Engineer: The target is a bacterial 4-fold beta flower domain-containing protein: MSQNQQRIIPLYASNGEAEAFLVFPYLFNRGGEWIGWVTPKRDVYSVMGNYVGYLTDDKRITRKRSEDELKPRLQPPSKPGKIATPASIPLAPLMGDLPHSLVDVLLDEPDRLHTVDSGELREDMD

The starting antibody Fv, numbered sequentially along each chain, is: VH: QVQLVQSGAEVKKPGASVKVSCKGSGYTFTTHDIHWVRQAPGQRLEWIGEIAPARGDTKYNQKFKGRVTLTVDISASTAYMELSSLRSEDTAVYYCARESLLGAFFVIDIWGQGTLVTVSS VL: DVVMTQSPLSLPVTPGEPASISCRSSQSLLVPGGTNLLNWYLQKPGQSPQLLIYGASNRFSGVPDRFSGSGSGTDFTLKISRVEAEDVGVYYCMQELFYPLTFGQGTKVEIK

Backbone model:
Amino acid sequence: MSQNQQRIIPLYASNGEAEAFLVFPYLFNRGGEWIGWVTPKRDVYSVMGNYVGYLTDDKRITRKRSEDELKPRLQPPSKPGKIATPASIPLAPLMGDLPHSLVDVLLDEPDRLHTVDSGELREDMD
Amino acid sequence: QVQLVQSGAEVKKPGASVKVSCKGSGYTFTTHDIHWVRQAPGQRLEWIGEIAPARGDTKYNQKFKGRVTLTVDISASTAYMELSSLRSEDTAVYYCARESLLGAFFVIDIWGQGTLVTVSS
Amino acid sequence: DVVMTQSPLSLPVTPGEPASISCRSSQSLLVPGGTNLLNWYLQKPGQSPQLLIYGASNRFSGVPDRFSGSGSGTDFTLKISRVEAEDVGVYYCMQELFYPLTFGQGTKVEIK
């Protein structure tokens, strides 16, 4: 068994749930699948290169509510492999309220960060 | 001005415990993890662990297996490191250090002044 | 644990001359997308460590431009283009990709 655990930075929704995991520049979901990426200036993009929001000092992802600021699409980095995420994620509800002008992306708009395949609407087949 | 101010030097006997404090000022204490690092005389820096102040989450270097406890007092903006069952090889300067987001990198950027802990019989 | 190996361990320099410090890691510090989670610190005599370089090549605020970092994967270099008297001290590389976070042995830079 490997004893060296890769350092993975959890990112949080305001309810204290860790909903994304940062291994710069990549963001992963709880299943360790690629869902987005972060620029050195803290801008957050989807796997399709669409602007999603901004990484805050307290490890949330926010977007301006009243401003429809269209940042140009950026070419995503090369697709990463999956990662192993922590088996247990502590809940820590000591997050301050966001100003009303900001949206908590991981809480209120989680679909902005998605896997490559889940970006399409599709009906389950059975 | 961002500062981390640590408690003063300590002299301990083998088998005792020591608790070092680290008071942060000039920034929002709860948004930055606190790391602890030590340096024995003439030796390299050695990471002890980290604590996320808002959540209390800890990660420890396994070398210190059960001898170290990291805590915080949010209302006092103070982090604590307690090291128990002290041995002479624990004689070192103990540092607290702040982790910050520099660009999109989480980086240890600001260090306390250090606390000398001497363990001798 | 990821082993960080610096060379040289002692580096006497003449003021105004360049200096170069090597750091090797036992595991790659390169994450997907081209970033390396490797930092450099300077500990001046009697002081606590101070951050110089983060992410292998980014200078921390206030660090003079005579300091530069380079390298990728397992091999990294800190360069001082023209050493000044205030640059004396012990230089450490540190990796932050893997737990536990680990430091190199240090390189003592001193004026000869």

Analyst: All structures and outcomes here are computed predictions, not measurements.

Engineer: Evaluate light-chain P32D, replacing a proline that rests against target Tyr26: better binder, worse, or equivalent?

Analyst: A worse binder, by prediction. Aspartate still meets Tyr26, but a charged group probably suits that aromatic surface poorly. The start remains the parent sequence, which changes only when a mutant beats it.

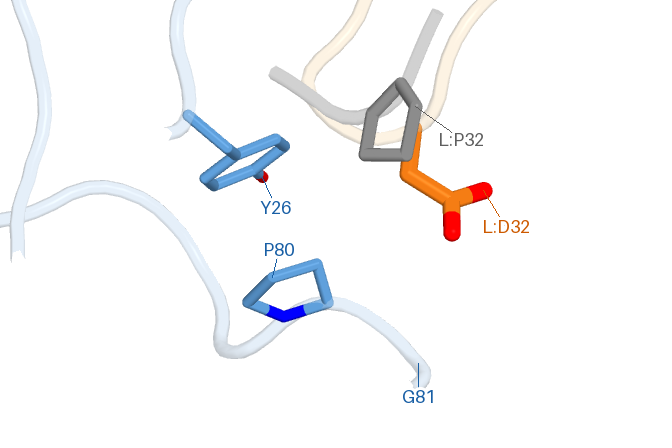
Light-chain P32D near target Tyr26, with the old side chain gray, the new one orange and target residues blue. Here and below, any dashes link polar atoms that lie close in one sampled model; a bond that most other predictions lack is treated as absent in the text.

Engineer: Heavy-chain Phe105 lies against target Phe24. Would F105Y outcompete the parent sequence?

Analyst: Plausibly not; the predictions look evenly matched. Tyrosine makes no stable contact, suggesting that the original ring contact contributes little.

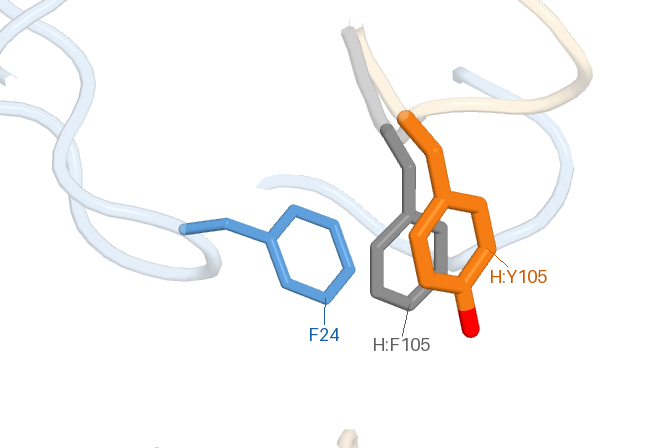
Heavy-chain F105Y near target Phe24.

Engineer: Is heavy-chain A54Y + light-chain F98V + light-chain P100Y an upgrade? Of the original residues, only Phe98 consistently touches the target, at Asn4 and Gln6.

Analyst: No, it's a large predicted downgrade. No reliable bound arrangement emerges, so contacts cannot explain the loss or single out a mutation.

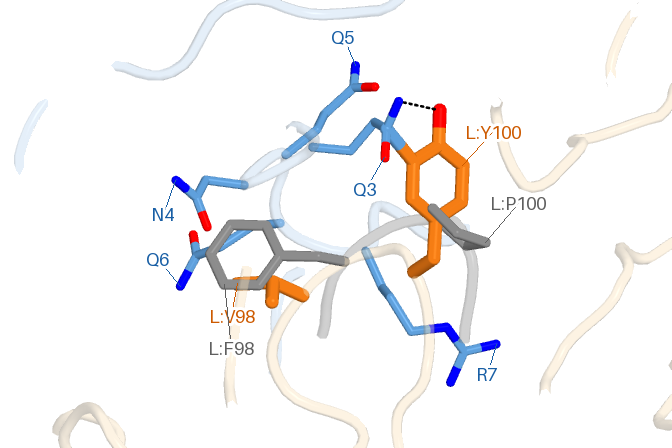
Light-chain F98V + P100Y near target Asn4, Gln6 and Arg7.

Engineer: Is heavy-chain A54K + R55D + A104G neutral? Ala54 has no regular partner, Arg55 hydrogen-bonds to target Tyr12 and touches Ala92, and Ala104 sits against target Phe24 and Pro40.

Analyst: No, it's predicted to be severely detrimental. The modelled complex is too uncertain to separate the effects of added charge, reversed charge and backbone flexibility.

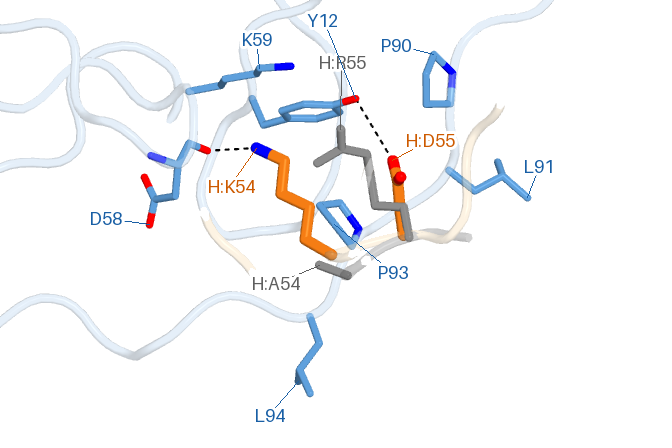
Heavy-chain A54K + R55D near target Tyr12, Asp58 and Pro90.

Engineer: What affinity change is expected from light-chain F98L, removing the ring beside target Asn4 and Gln6?

Analyst: A predicted decrease. Leucine reaches both residues, but a flat aromatic face may fit their amide groups better than a branched chain.

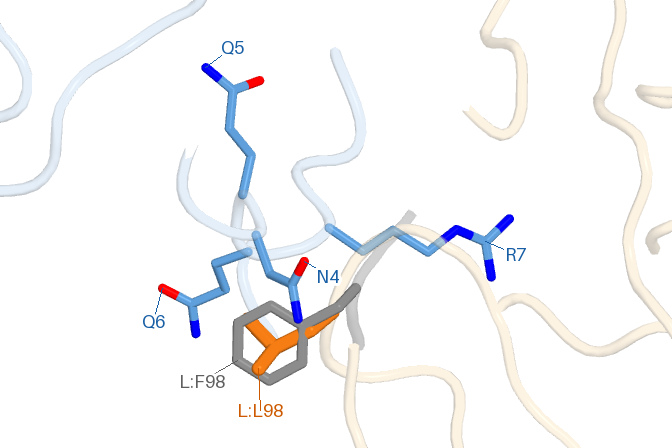
Light-chain F98L near target Asn4 and Gln6.

Engineer: Should I prioritize heavy-chain H35L + heavy-chain A104Y + light-chain G33S? His35 grazes target Arg7, Ala104 meets target Phe24 and Pro40, and Gly33 brushes target Pro25 and Tyr26.

Analyst: No, deprioritize it; predicted binding falls sharply, leaving no trustworthy placement. Tyrosine might crowd alanine's site, though any of the three could be responsible.

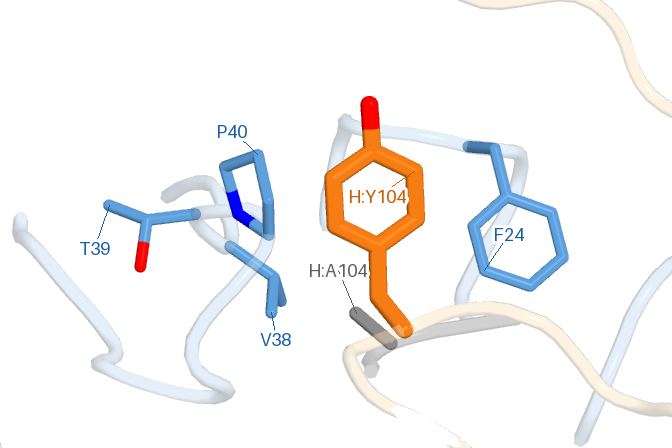
Heavy-chain A104Y near target Phe24 and Pro40.

Engineer: Evaluate light-chain P32G, again at the proline against target Tyr26.

Analyst: Equivalent, by prediction. Glycine only skims target Phe24, Pro25 and Tyr26. The proline ring therefore seems dispensable, and the earlier loss probably reflects what aspartate introduces.

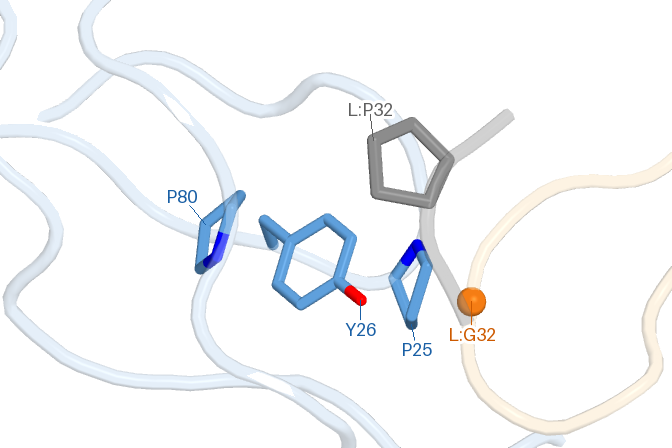
Light-chain P32G near target Pro25 and Tyr26.

Engineer: Would light-chain T35F + F98N outcompete the parent sequence? Thr35 touches target Phe24, while Phe98 covers target Asn4 and Gln6.

Analyst: No, it's expected to lose. Phe35 adds target Pro40, but Asn98 loses target Gln6, and light-chain Asp1 loses its hydrogen bond to target Asn4. This fits an aromatic preference at 98 without isolating it.

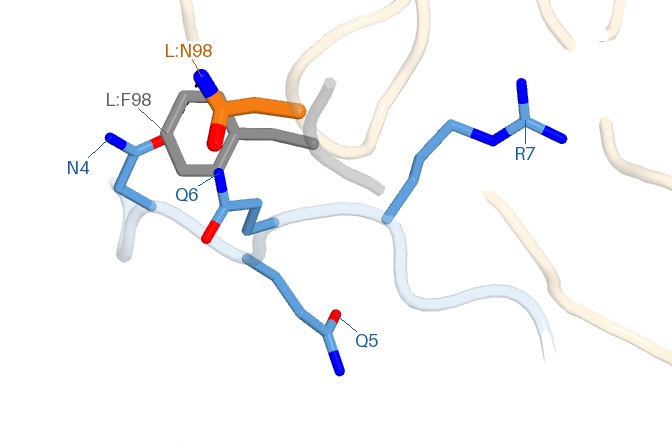
Light-chain F98N near target Asn4 and Gln6.

Engineer: Is heavy-chain R55V + light-chain T35W + light-chain L97T an upgrade? Arg55 contacts target Tyr12 and Ala92, Thr35 target Phe24, and Leu97 target Gln6 and Arg7.

Analyst: No, it's a predicted sideways move. Val55 gives up the Tyr12 hydrogen bond but adds target Leu91, and Trp35 adds target Pro25 and Pro40. Thr97 loses Gln6 while keeping the backbone bond to Arg7. Gains and losses may cancel.

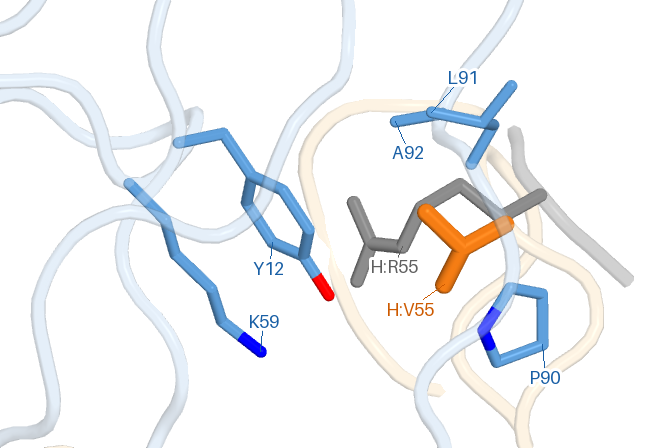
Heavy-chain R55V near target Tyr12, Leu91 and Ala92.

Engineer: Is heavy-chain A104L alone neutral? The alanine nestles against target Phe24 and Pro40, sharing a backbone hydrogen bond with the latter.

Analyst: No, it's highly detrimental in the prediction, with no dependable complex. Such a close backbone approach probably leaves too little room for leucine, which also fits the mutant containing tyrosine here.

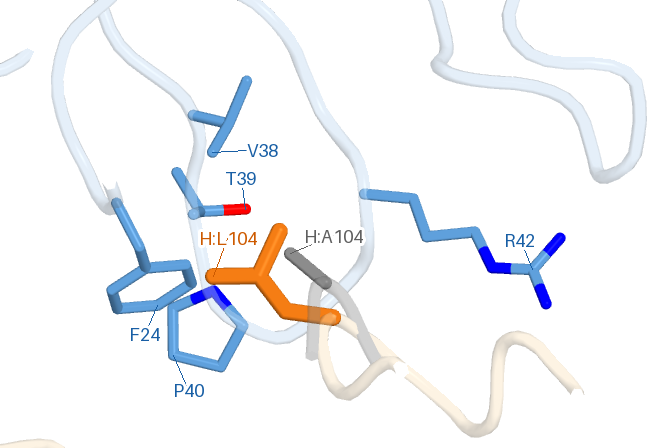
Heavy-chain A104L near target Phe24, Val38 and Pro40.

Engineer: What is the expected affinity change for light-chain F98W, enlarging the ring against target Asn4 and Gln6?

Analyst: None to speak of is predicted. Tryptophan keeps both and adds target Gln5, while light-chain Asp1 loses its bond to Asn4. Either aromatic ring appears to serve better than leucine.

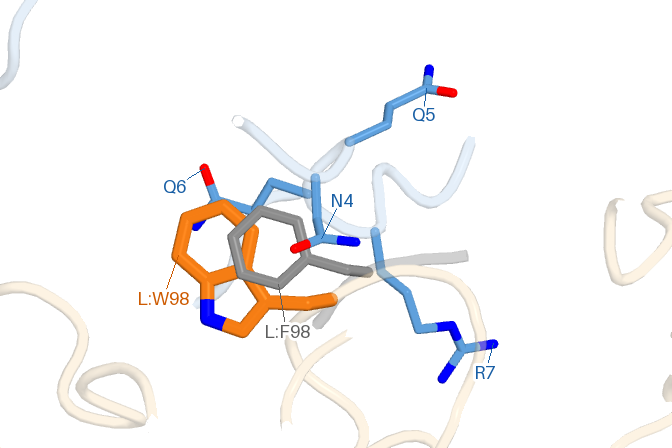
Light-chain F98W near target Asn4, Gln5 and Gln6.

Engineer: Should I prioritize heavy-chain A54W + A104S? Ala54 lacks a stable contact, and Ala104 adjoins target Phe24 and Pro40.

Analyst: Yes; predicted binding rises, making this the parent sequence. Trp54 reaches target Tyr12 and Met95. Ser104 keeps alanine's contacts and hydrogen-bonds to the backbone of target Thr39 and Arg42, while heavy-chain Leu101 gains target Thr56 and Asp57. Serine may be small enough to fit while satisfying backbone polar groups, but this pair doesn't isolate its contribution.

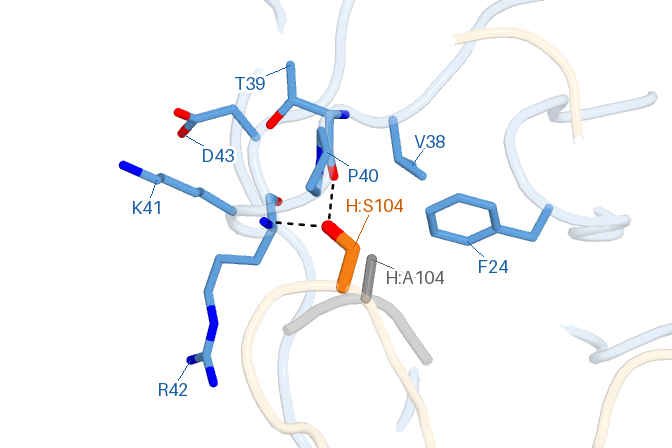
Heavy-chain A104S near target Thr39, Pro40 and Arg42.

Engineer: Evaluate heavy-chain W54A + R55A. Trp54 leans on target Tyr12 and Met95, and Arg55 bonds to target Tyr12 and touches Ala92.

Analyst: A better predicted binder, and the new parent sequence. The restored Ala54 only brushes target Ala92 and Pro93, while Ala55 lies against target Pro90 and Ala92. The Tyr12 contacts seem unnecessary. This nonpolar loop may prefer a compact, uncharged neighbor, though the two mutations' effects aren't separated.

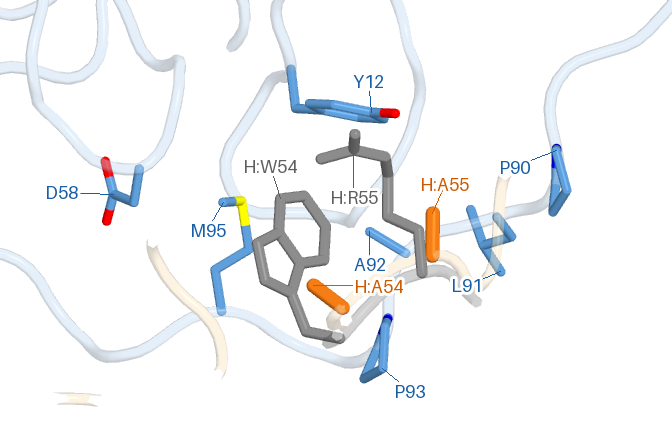
Heavy-chain W54A + R55A near target Tyr12, Pro90 and Ala92.

Engineer: Would heavy-chain D57V + heavy-chain L101M + light-chain V31M outcompete that parent sequence? Heavy-chain Asp57 touches target Pro90; Leu101 contacts target Arg42, Leu55, Thr56 and Asp57; Val31 meets target Phe24 and Pro25.

Analyst: No, it's expected to lose badly. Val57 keeps target Pro90 and Met31 adds target Val23, but Met101 loses target Asp57. Heavy-chain Glu99 also loses its salt bridge to target Lys59, and heavy-chain Ser104 its bond to target Arg42. CDR-H3 may be shifting, though no single mutation can be blamed.

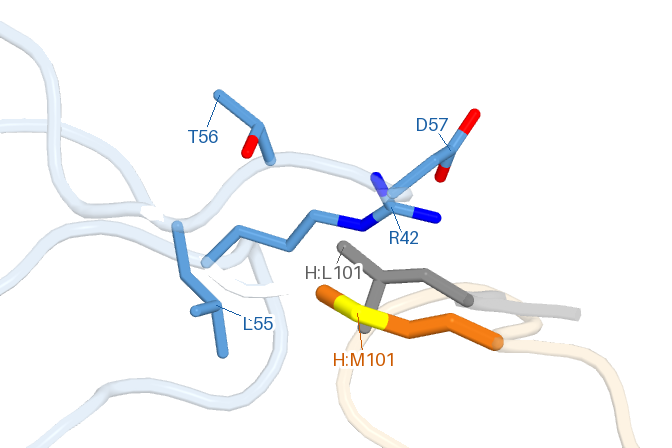
Heavy-chain L101M near target Arg42, Leu55 and Asp57.

Engineer: Is heavy-chain D33N + light-chain F98L an upgrade? Asp33 forms a salt bridge with target Lys59, and Phe98 contacts target Asn4 and Gln6.

Analyst: No, it's a predicted downgrade. Leu98 keeps both partners, but Asn33 hardly reaches target Lys59, and heavy-chain Glu99 loses its bridge there too. Removing the charge plausibly hurts, although F98L alone is already unfavorable in the starting sequence.

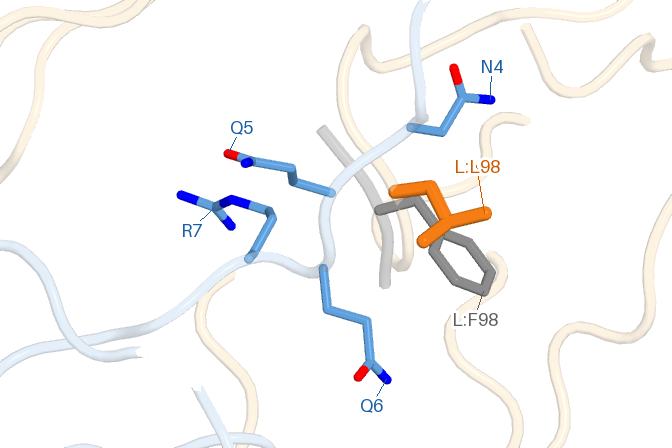
Light-chain F98L near target Asn4, Gln5 and Gln6.

Engineer: Is heavy-chain D57L neutral? The aspartate rests on target Pro90.

Analyst: No, it's predicted to be beneficial, and joins the parent sequence. Leucine spans target Pro10, Ile89 and Pro90, a hydrophobic patch that likely suits it better than a carboxylate. Valine, in the earlier triple mutant, reaches only Pro90.

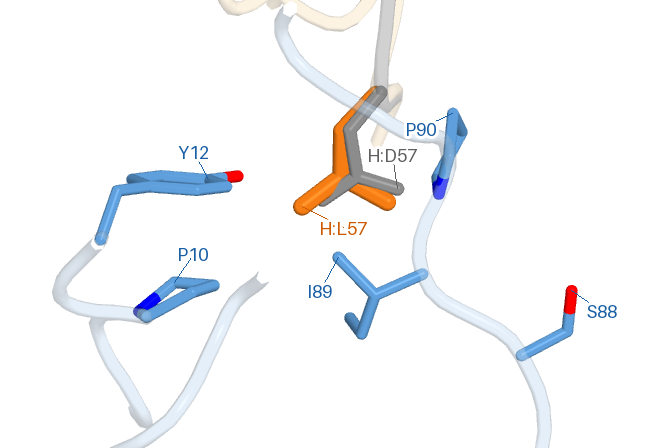
Heavy-chain D57L near target Pro10, Ile89 and Pro90.

Engineer: What affinity change is expected for heavy-chain S104G + heavy-chain F105L + light-chain Y99T? Ser104 touches target Phe24 and Val38 and bonds to Thr39, Pro40 and Arg42. Phe105 now meets target Pro40, and Tyr99 contacts target Gln5, Arg7 and Ile8.

Analyst: A predicted increase, so all three carry forward. Gly104 retains only the backbone bond to target Pro40, and Leu105 settles against target Phe24. Thr99 loses target Ile8 but adds a second hydrogen bond to target Gln5. Smaller side chains may let the loops seat more comfortably together. Glycine at 104 also appears in a much poorer mutant, so it cannot take the credit alone.

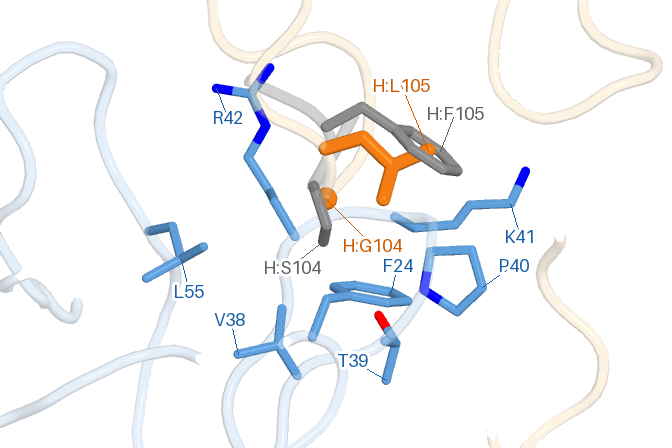
Heavy-chain S104G + F105L near target Phe24 and Pro40.

Engineer: Which sequence ranks best overall?

Analyst: That last mutant, predicted to bind far better than the start. It carries heavy-chain R55A + D57L + A104G + F105L and light-chain Y99T: VH: QVQLVQSGAEVKKPGASVKVSCKGSGYTFTTHDIHWVRQAPGQRLEWIGEIAPAAGLTKYNQKFKGRVTLTVDISASTAYMELSSLRSEDTAVYYCARESLLGGLFVIDIWGQGTLVTVSS VL: DVVMTQSPLSLPVTPGEPASISCRSSQSLLVPGGTNLLNWYLQKPGQSPQLLIYGASNRFSGVPDRFSGSGSGTDFTLKISRVEAEDVGVYYCMQELFTPLTFGQGTKVEIK

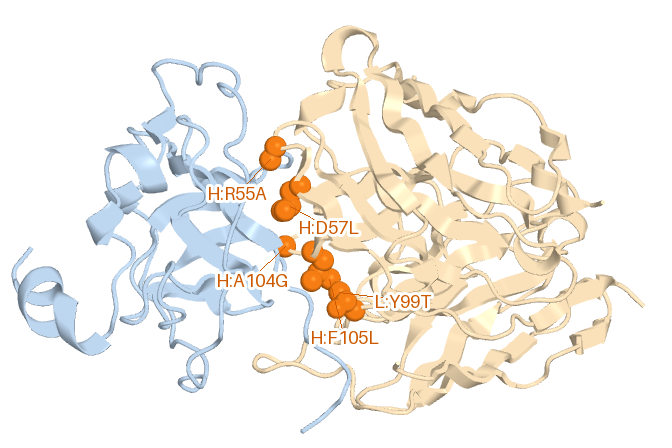
The final complex, with the target pale blue, the binder pale orange and side chains differing from the start as orange spheres.

Engineer: What does this target want from a binder?

Analyst: The predictions favor acidic partners for two basic residues: heavy-chain Asp33 and Glu99 for target Lys59, and heavy-chain Glu50 and Glu99 plus light-chain Glu96 for target Arg7. That reading rests mainly on modelled contacts.

Around them, they favor nonpolar side chains: heavy-chain Leu57 on target Pro10, Ile89 and Pro90, heavy-chain Leu101 by target Arg42 and Leu55, and heavy-chain Phe106 on target Ile9 and Leu22. Light-chain 98 prefers an aromatic ring against target Asn4 and Gln6. Heavy-chain 104 should stay small, with its backbone bonded to target Pro40. Heavy-chain Ala55 and Leu105 and light-chain Thr99 are supported only in combinations.

The predictions argue against bulk at heavy-chain 104, aspartate at light-chain 32 and losing the ring at light-chain 98, and more tentatively against disturbing the salt bridges to target Lys59.